The target is a nucleotidyltransferase family protein from Eubacteriales.

Target sequence: METERKLDVLADIARALNQSGVTWAVGGSLLLYFKGKTGVFRDIDLMVCETDVEKLKQAMLPLGAPAPSDPNAQYRTRCFLKFTIRGVDVDVMAGFVILENGQEHDCALKPEQVAEHILVRGEDIPLQSLEDWRRYYAWMGRTSKVAMIDGKTMR

Starting binder: MKKLSEEQMEFLFDILEFLAKNGKKKAAEYMNERGIDVDIENALDDMELYLEAFRKAFEKKFGVKFDEELEDLLEYYVFQAKKNEEKNQ

Modelled complex:
């Protein structure tokens, strides 16, 4: 199944990053998936502490090399890396910043924002909190995502 | 690409509410009866494939394009349908 293949890739990433001592966590749609707020995710969305970006790149090399990409204009993210690993798109953000009506919201991952740990294929997966991602999605104007987190009807 | 009209949005919500209440198979039949040619033969057990089939059929029928908010909306309702189907087994 496609989801199982994506989770296999996630587990390989987790093994590499955890062995290297990188501070990282799952966010975005993958977080919502693990928290039971949605039944799908497309990309693997990861956050990494800015000081660990080079360490992450080195740990990821056996799995794939990053491609440079420009941040979204709504995002002022300081480092955005994209990997494709066995056909699975992986987005890595360091220094995540959201622009809301001209105001910058610094959402860079801090170690204390790792809210929870789960096991996937025996590998430790650090998760950000739904509370943080609700705020992030609200600042982004992603109202359907906010409603998914809240369990509310979209109408 | 063309955005949904107010009437198309109301019709979409009607289908999505039907989907959540009645399940994925019946929602596809409901759509086909109304001229939206959705093919879900291989998608009933795969939410990602169902989302794709639904979106493509609706876009093709009305000459529209779902934006990110509508894709999120569809995801929400398909997940609700999946959960309700599991409760009724």
């Amino acid at each position: 199944m496609e989801t199982e293949r994506k989770l296999d890739v996630l587990a390989d990433i987790a093994r590499a990053l955890n062995q290297s001592g990188v501070t990282w966590a799952v966010g975005g749609s993958l977080l919502l998936y693990f928290k039971g707020k949605t039944g799908v995710f497309r990309d693997i969305d990861l956050m990494v502490c800015e000081t660990d970006v080079e360490k992450l790149k080195q740990a990821m090399l056996p799995l794939g090399a990053p491609a440079p990409s420009d941040p979204n204009a709504q995002y002022r993210t300081r480092c955005f890396l994209k990997f494709t690993i066995r056909g699975v798109d992986v987005d890595v953000m360091a220094g995540f910043v959201i622009l809301e009506n001209g105001q910058e919201h610094d959402c860079a991952l801090k170690p204390e924002q790792v809210a929870e740990h789960i096991l996937v294929r025996g590998e430790d997966i650090p998760l950000q909190s739904l509370e943080d991602w609700r705020r992030y999605y609200a600042w982004m104007g992603r109202t359907s995502k906010v409603a998914m987190i809240d369990g509310k009807t979209m109408r | 690409m063309k955005k949904l009209s107010e009437e198309q949005m109301e019709f979409l919500f009607d289908i999505l509410e039907f989907l959540a209440k009645n399940g994925k198979k019946k929602a596809a039949e409901y759509m086909n009866e109304r001229g939206i040619d959705v093919d879900i033969e291989n998608a009933l057990d795969d939410m990602e494939l169902y989302l794709e089939a639904f979106r493509k059929a609706f876009e093709k029928k009305f000459g529209v394009k779902f934006d990110e908010e509508l894709e999120d909306l569809l995801e929400y309702y398909v997940f609700q349908a999946k959960k309700n189907e599991e409760k009724n087994q």

Nothing here is measured in a laboratory: every structure and every outcome is a computed prediction.

## Mutant 1: M47E and E69H

The binder's Met47 rests on target Gly39 and Val40, while its Glu69 hydrogen-bonds to target Thr143 and Ser144. The mutant ranks better and becomes the current lead. Glu47 keeps the same neighbors, His69 only grazes the target, and the binder's Tyr76 gains packing and a hydrogen bond with target Thr153. That indirect gain may help, but neither swap can be credited alone.

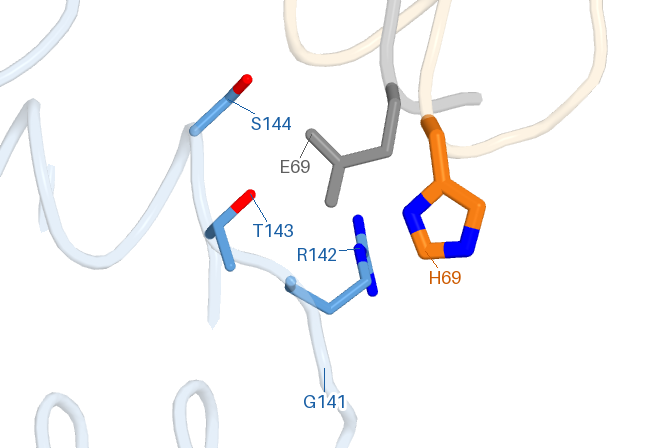
E69H beside target Gly141 through Ser144, with the old side chain gray, the new one orange and target residues blue. Each close-up shows one of several predicted models, with close polar atoms joined by dashes; the text goes by what most predictions agree on, which may be fewer bonds.

## Mutant 2: E68Q and D72Q

Both acids form salt bridges with target Arg142, and Asp72 also pairs with target Lys145. The mutant ranks far lower. It cannot be placed reliably on the target, probably because neutral amides cannot replace the charge pairing.

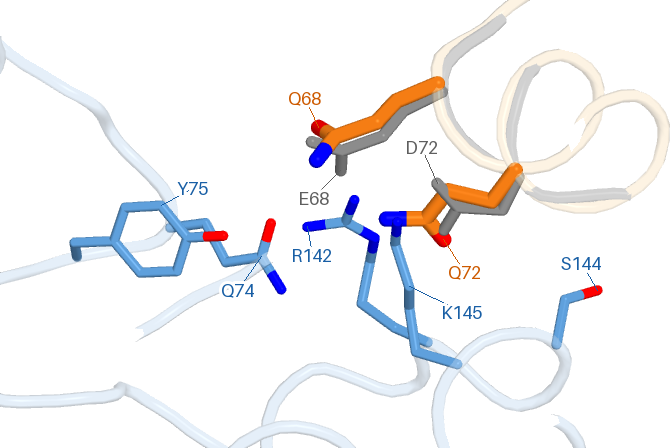
E68Q and D72Q, laid onto the earlier design's pose, near target Arg142 and Lys145.

## Mutant 3: E75P and Y76F

The binder's Glu75 hydrogen-bonds to target Thr38, pairs with Lys145 and lies against Val40 and Met148. Its neighbor Tyr76 covers target Ala147, Met148, Thr153 and Met154. These swaps are computed to be strongly unfavorable, leaving no dependable binding geometry. Proline removes a charge and may distort the binder's fourth helix; the effect of phenylalanine cannot be separated.

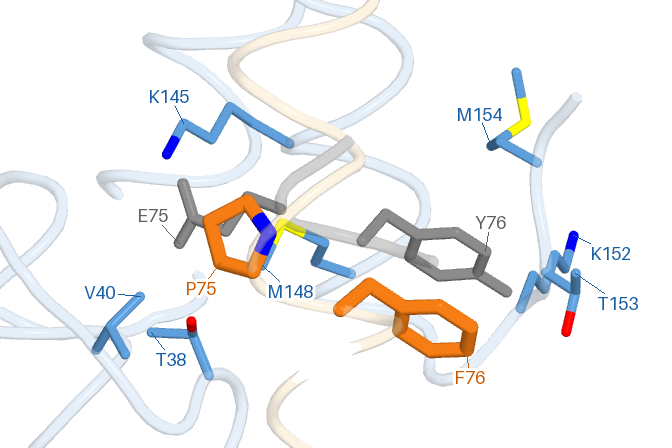
E75P and Y76F among target Thr38, Val40, Lys145, Met148 and Met154.

## Mutant 4: D72E and L73K

The binder's Asp72 bridges target Arg142 and Lys145, and its Leu73 touches target Met154. This mutant ranks worse. Glu72 keeps only the Arg142 salt bridge, and Lys73 trades nonpolar packing for a hydrogen bond to target Ser144. The binder's Glu68 also loses Arg142, suggesting a disturbed charge network.

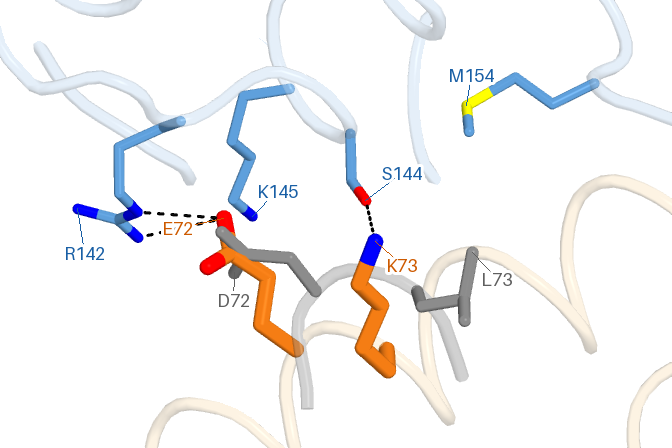
D72E and L73K with target Arg142, Ser144, Lys145 and Met154.

## Mutant 5: E75N and F79T

The binder's Glu75 links target Thr38 and Lys145, while its Phe79 lies along the target loop from Gly36 to Gly39. The pair ranks much lower, and its placement is uncertain. Losing the charge, the broad aromatic face, or both could be responsible.

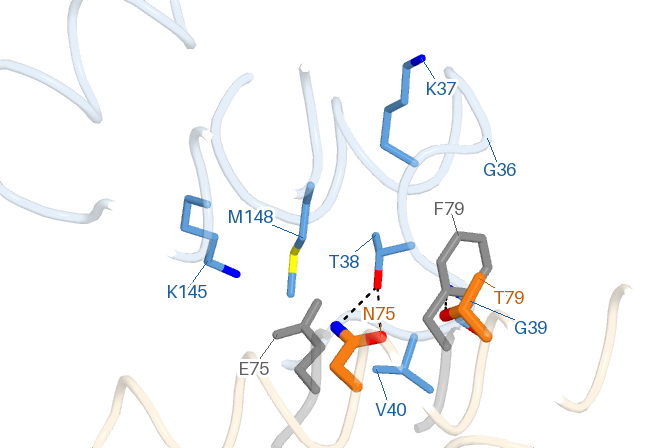
E75N and F79T near target Gly36 through Val40, Lys145 and Met148.

## Mutant 6: E75V

Here the binder's Glu75, partner of target Thr38 and Lys145, changes alone. Valine ranks worse. It retains the packing against target Val40 and Met148 but makes neither the hydrogen bond nor the salt bridge, so the acid's polar contacts appear to matter.

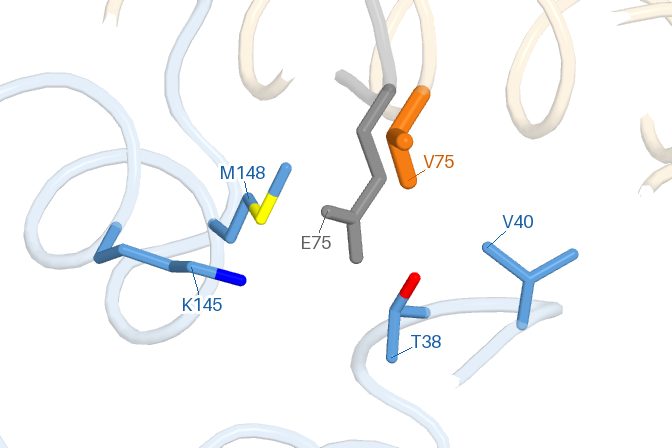
E75V with target Thr38, Val40, Lys145 and Met148.

## Mutant 7: E47Q

In the binder's third helix, Glu47 sits against target Gly39 and Val40. The ranking is essentially unchanged, and the current lead stays. Gln47 still touches Gly39, and its similar standing suggests that negative charge is dispensable here.

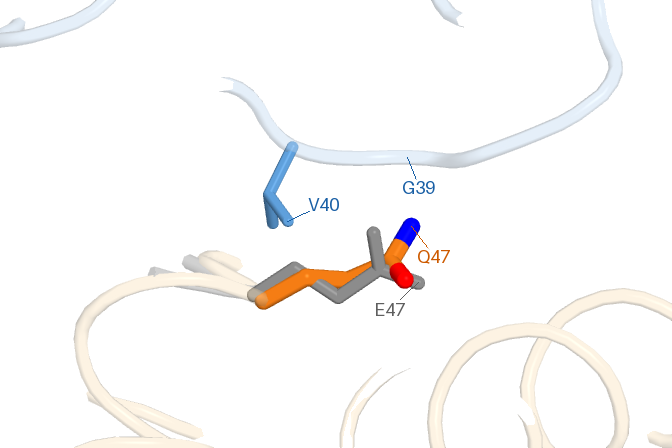
E47Q beside target Gly39 and Val40.

## Mutant 8: E47S

The same glutamate, lying on target Gly39 and Val40, now becomes serine. The swap is computed to be unfavorable. Ser47 scarcely reaches either residue, the binder's Leu51 loses Val40, and its Arg55 comes near the like-charged target Arg42. A longer side chain may help seat this helix.

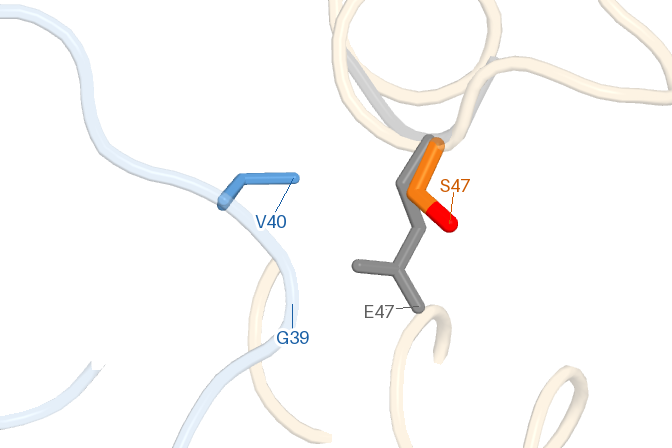
E47S beside target Gly39 and Val40.

## Mutant 9: E47D and E48D

Two binder acids are shortened: Glu47, on target Gly39 and Val40, and Glu48, paired with target Lys6. The result ranks lower. Asp48 preserves the salt bridge, while Asp47 touches only Val40. Reduced reach would agree with the serine result, although either swap may contribute.

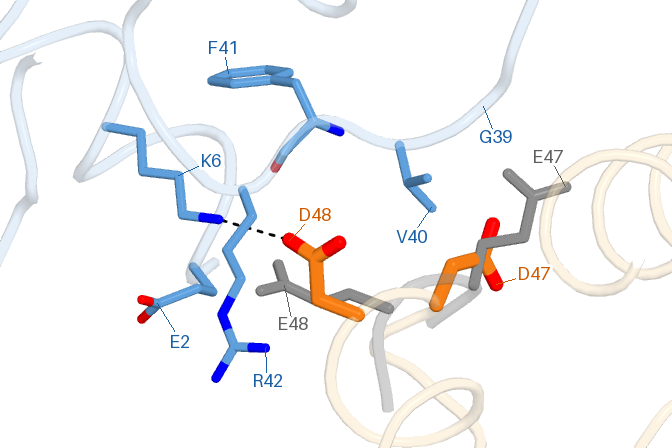
E47D and E48D near target Lys6, Gly39 and Val40.

## Mutant 10: E68W

The binder's Glu68 lies against target Arg142 and forms a salt bridge with it. Tryptophan ranks far worse, with no trustworthy arrangement of the complex. This single swap marks the position as sensitive, whether to lost charge or to added bulk.

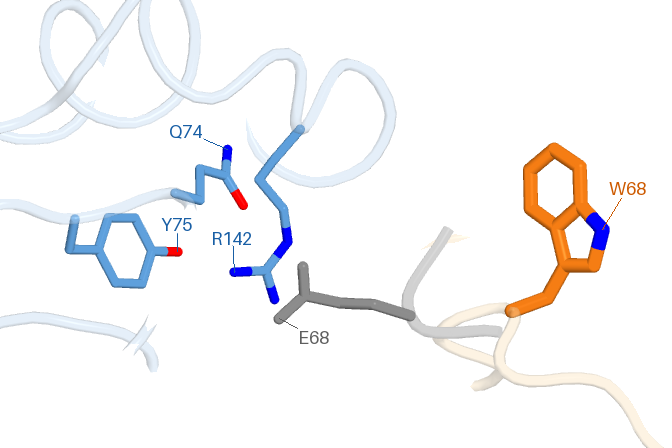
E68W, laid onto the earlier design's pose, near target Gln74, Tyr75 and Arg142.

## Mutant 11: H69D and F79H

The binder's His69 brushes target Gly141 and Ser144, and its Phe79 covers target Gly36 through Gly39. Together the swaps are computed to be highly unfavorable, and the binder finds no clear position. Glycines leave their backbone exposed, which may suit a phenyl ring better than the more polar histidine, but Asp69 could also be at fault.

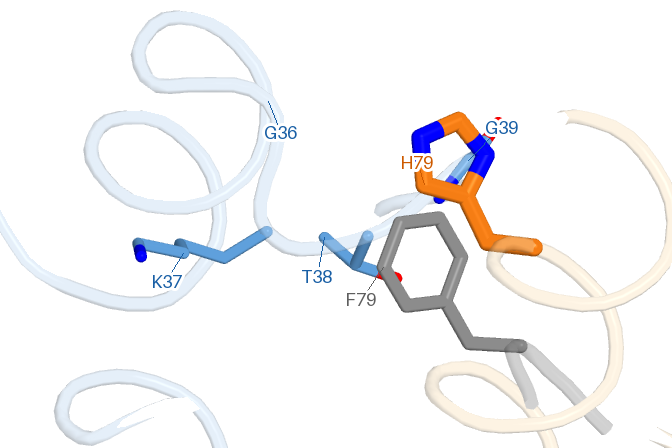
F79H against target Gly36, Lys37, Thr38 and Gly39.

## Mutant 12: E17R and E47R

Glu17, in the binder's first helix, pairs with target Arg155, while its Glu47 meets target Gly39 and Val40. Reversing both charges ranks far lower. No reliable contacts can be read, but repulsion from this arginine- and lysine-rich surface is a plausible cause.

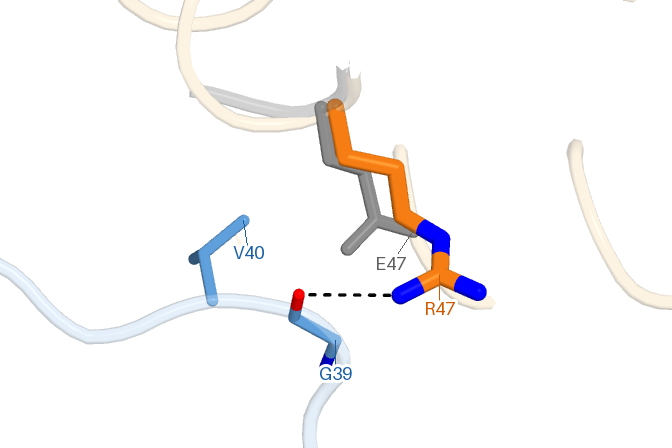
E47R beside target Gly39 and Val40.

## Mutant 13: E41S and E75D

Glu41 lies in a binder loop without a steady partner; the binder's Glu75 contacts target Thr38, Val40, Lys145 and Met148. This mutant ranks higher, and both swaps enter the current lead. Asp75 gives up Thr38 and Met148 but forms salt bridges with both Lys145 and target Arg42, taking over the latter from the binder's Glu71. The binder's Glu48 also gains contact with Val40. The shorter acid may fit better between the two positive charges, though a contribution from Ser41 cannot be excluded.

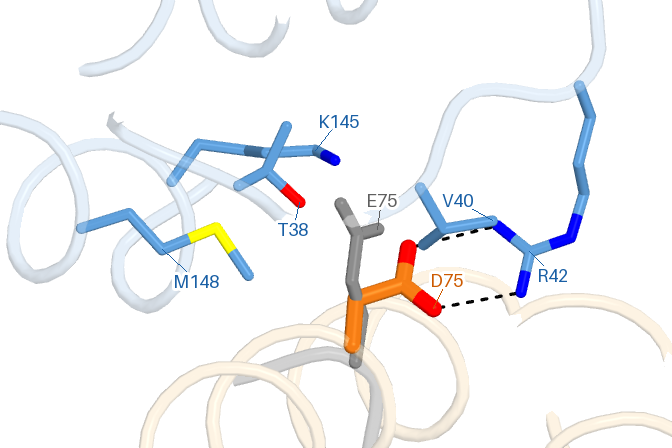
E75D among target Thr38, Val40, Arg42, Lys145 and Met148.

## Mutant 14: H69E and Y76E

In the current lead, His69 leans on target Arg142, and Tyr76 covers target Met148 and Lys152 through Met154. The double swap ranks much worse. Glu69 makes little contact, and although Glu76 hydrogen-bonds to target Ser144, Thr153 and Met154, these bonds may not repay the cost of placing a charge between methionines. The binder's Glu48 and Asp75 also lose target Val40 and Lys145, respectively.

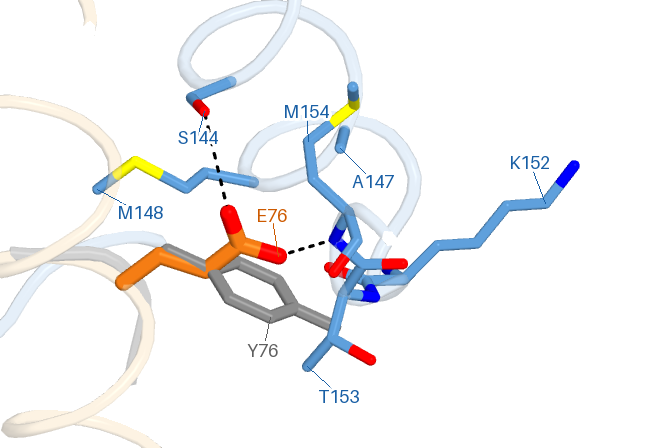
Y76E with target Ser144, Met148, Thr153 and Met154.

## Mutant 15: Y76L

Besides covering that methionine patch, the binder's Tyr76 hydrogen-bonds to the backbone of target Lys152. Leucine ranks far better and is carried forward. Leu76 nestles against target Ala147, Met148, Thr153 and Met154, while the binder's Tyr77 gains packing on Thr153 and a hydrogen bond to the backbone of target Arg155. A compact nonpolar side chain probably lets the target's tail settle more favorably, outweighing the lost Lys152 bond and the lost salt bridge from binder Asp75 to target Lys145.

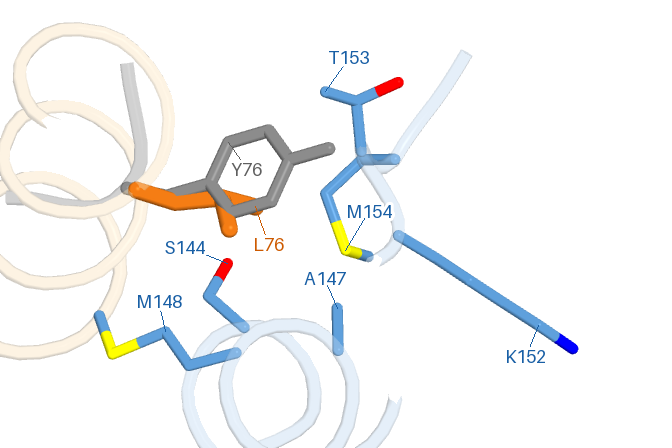
Y76L with target Ala147, Met148, Thr153 and Met154.

## Mutant 16: L51R and D75L

The binder's Leu51 and Asp75 both touch target Val40, and Asp75 pairs with target Arg42. The combination is computed to be very unfavorable, leaving the binding mode unresolved. Removing an acid while adding a positive charge near Arg42 may explain it.

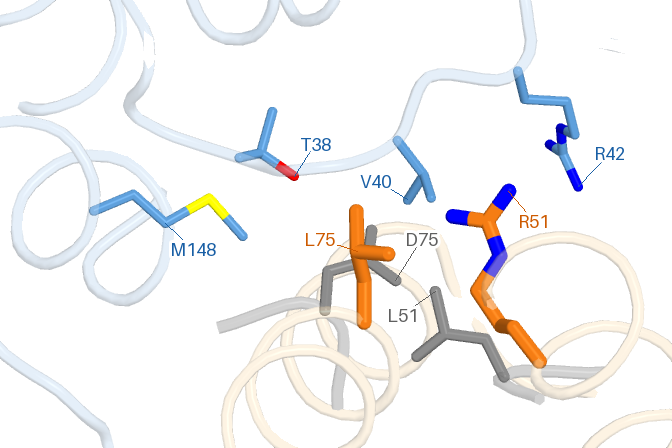
L51R and D75L near target Thr38, Val40, Arg42 and Met148.

## Mutant 17: Y77L

The binder's Tyr77 rests on target Thr153 and hydrogen-bonds to the backbone of Met154 and Arg155. Here leucine ranks lower. It touches only Met154, and the binder's Glu10 and Phe13 lose Arg155. Tyrosine's hydrogen bonds, which a leucine side chain cannot make, likely hold the target's tail near the binder's first helix.

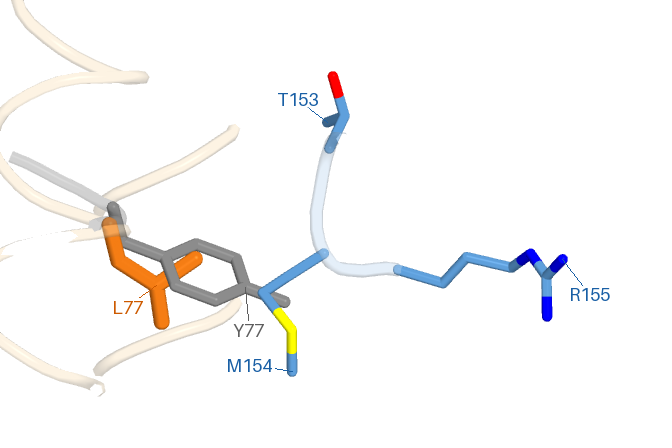
Y77L beside target Thr153, Met154 and Arg155.

## Mutant 18: D75Q and F79V

The binder's Asp75 pairs with target Arg42, and its Phe79 spans target Gly36 through Gly39. The mutant ranks worse than the current lead. Gln75 hydrogen-bonds to target Val40 and Lys145 but forms no salt bridge, and Val79 reaches only target Thr38. The new bonds apparently fail to offset the lost charge and loop coverage.

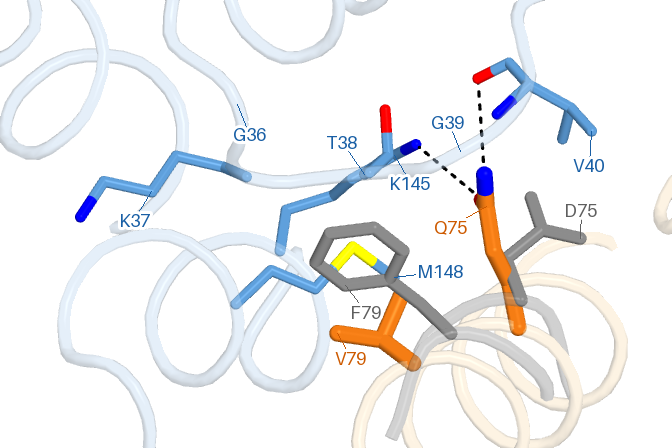
D75Q and F79V near target Gly36 through Val40, Lys145 and Met148.

## What the predictions favor

The best design is mutant 15, which carries E41S, M47E, E69H, E75D and Y76L. It ranks far higher than the starting binder, and its interface is predicted with confidence.

Final binder: MKKLSEEQMEFLFDILEFLAKNGKKKAAEYMNERGIDVDISNALDDEELYLEAFRKAFEKKFGVKFDEHLEDLLDLYVFQAKKNEEKNQ

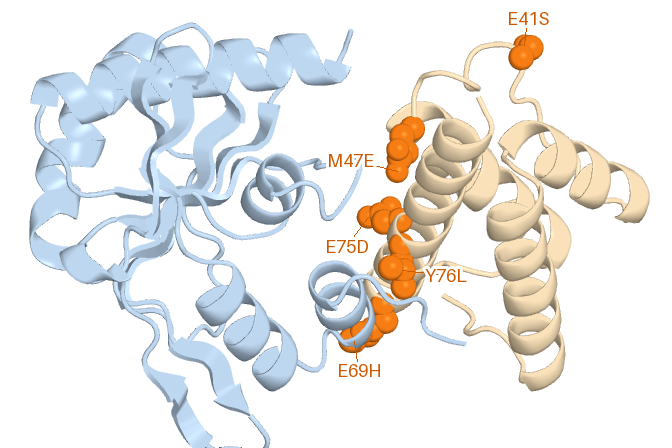
The final complex, with the target pale blue, the binder pale orange and side chains that differ from the start as orange spheres.

The predictions favor a binder whose fourth helix presents acids to the target's basic residues: Glu68 to Arg142, Asp72 to Arg142 and Lys145, and Asp75 to Arg42. On the same helix, they favor a compact nonpolar Leu76 against target Met148 and Met154, with binder Leu73 alongside and Tyr77 hydrogen-bonding to the target's tail. The binder's Phe79 appears to suit the target's Gly36 to Gly39 loop, although the evidence for it, as for Asp72 and Leu73, comes only from paired swaps.

Around this core, the binder's Glu10, Phe13 and Glu17 meet target Arg155, its Glu48 pairs with target Lys6, and its Leu51 covers target Val40. Binder position 47 does well with the reach of glutamate or glutamine. The predictions argue against removing the central acids, adding positive charges to the binding face, putting proline in the fourth helix, or setting a charge against the target's methionines.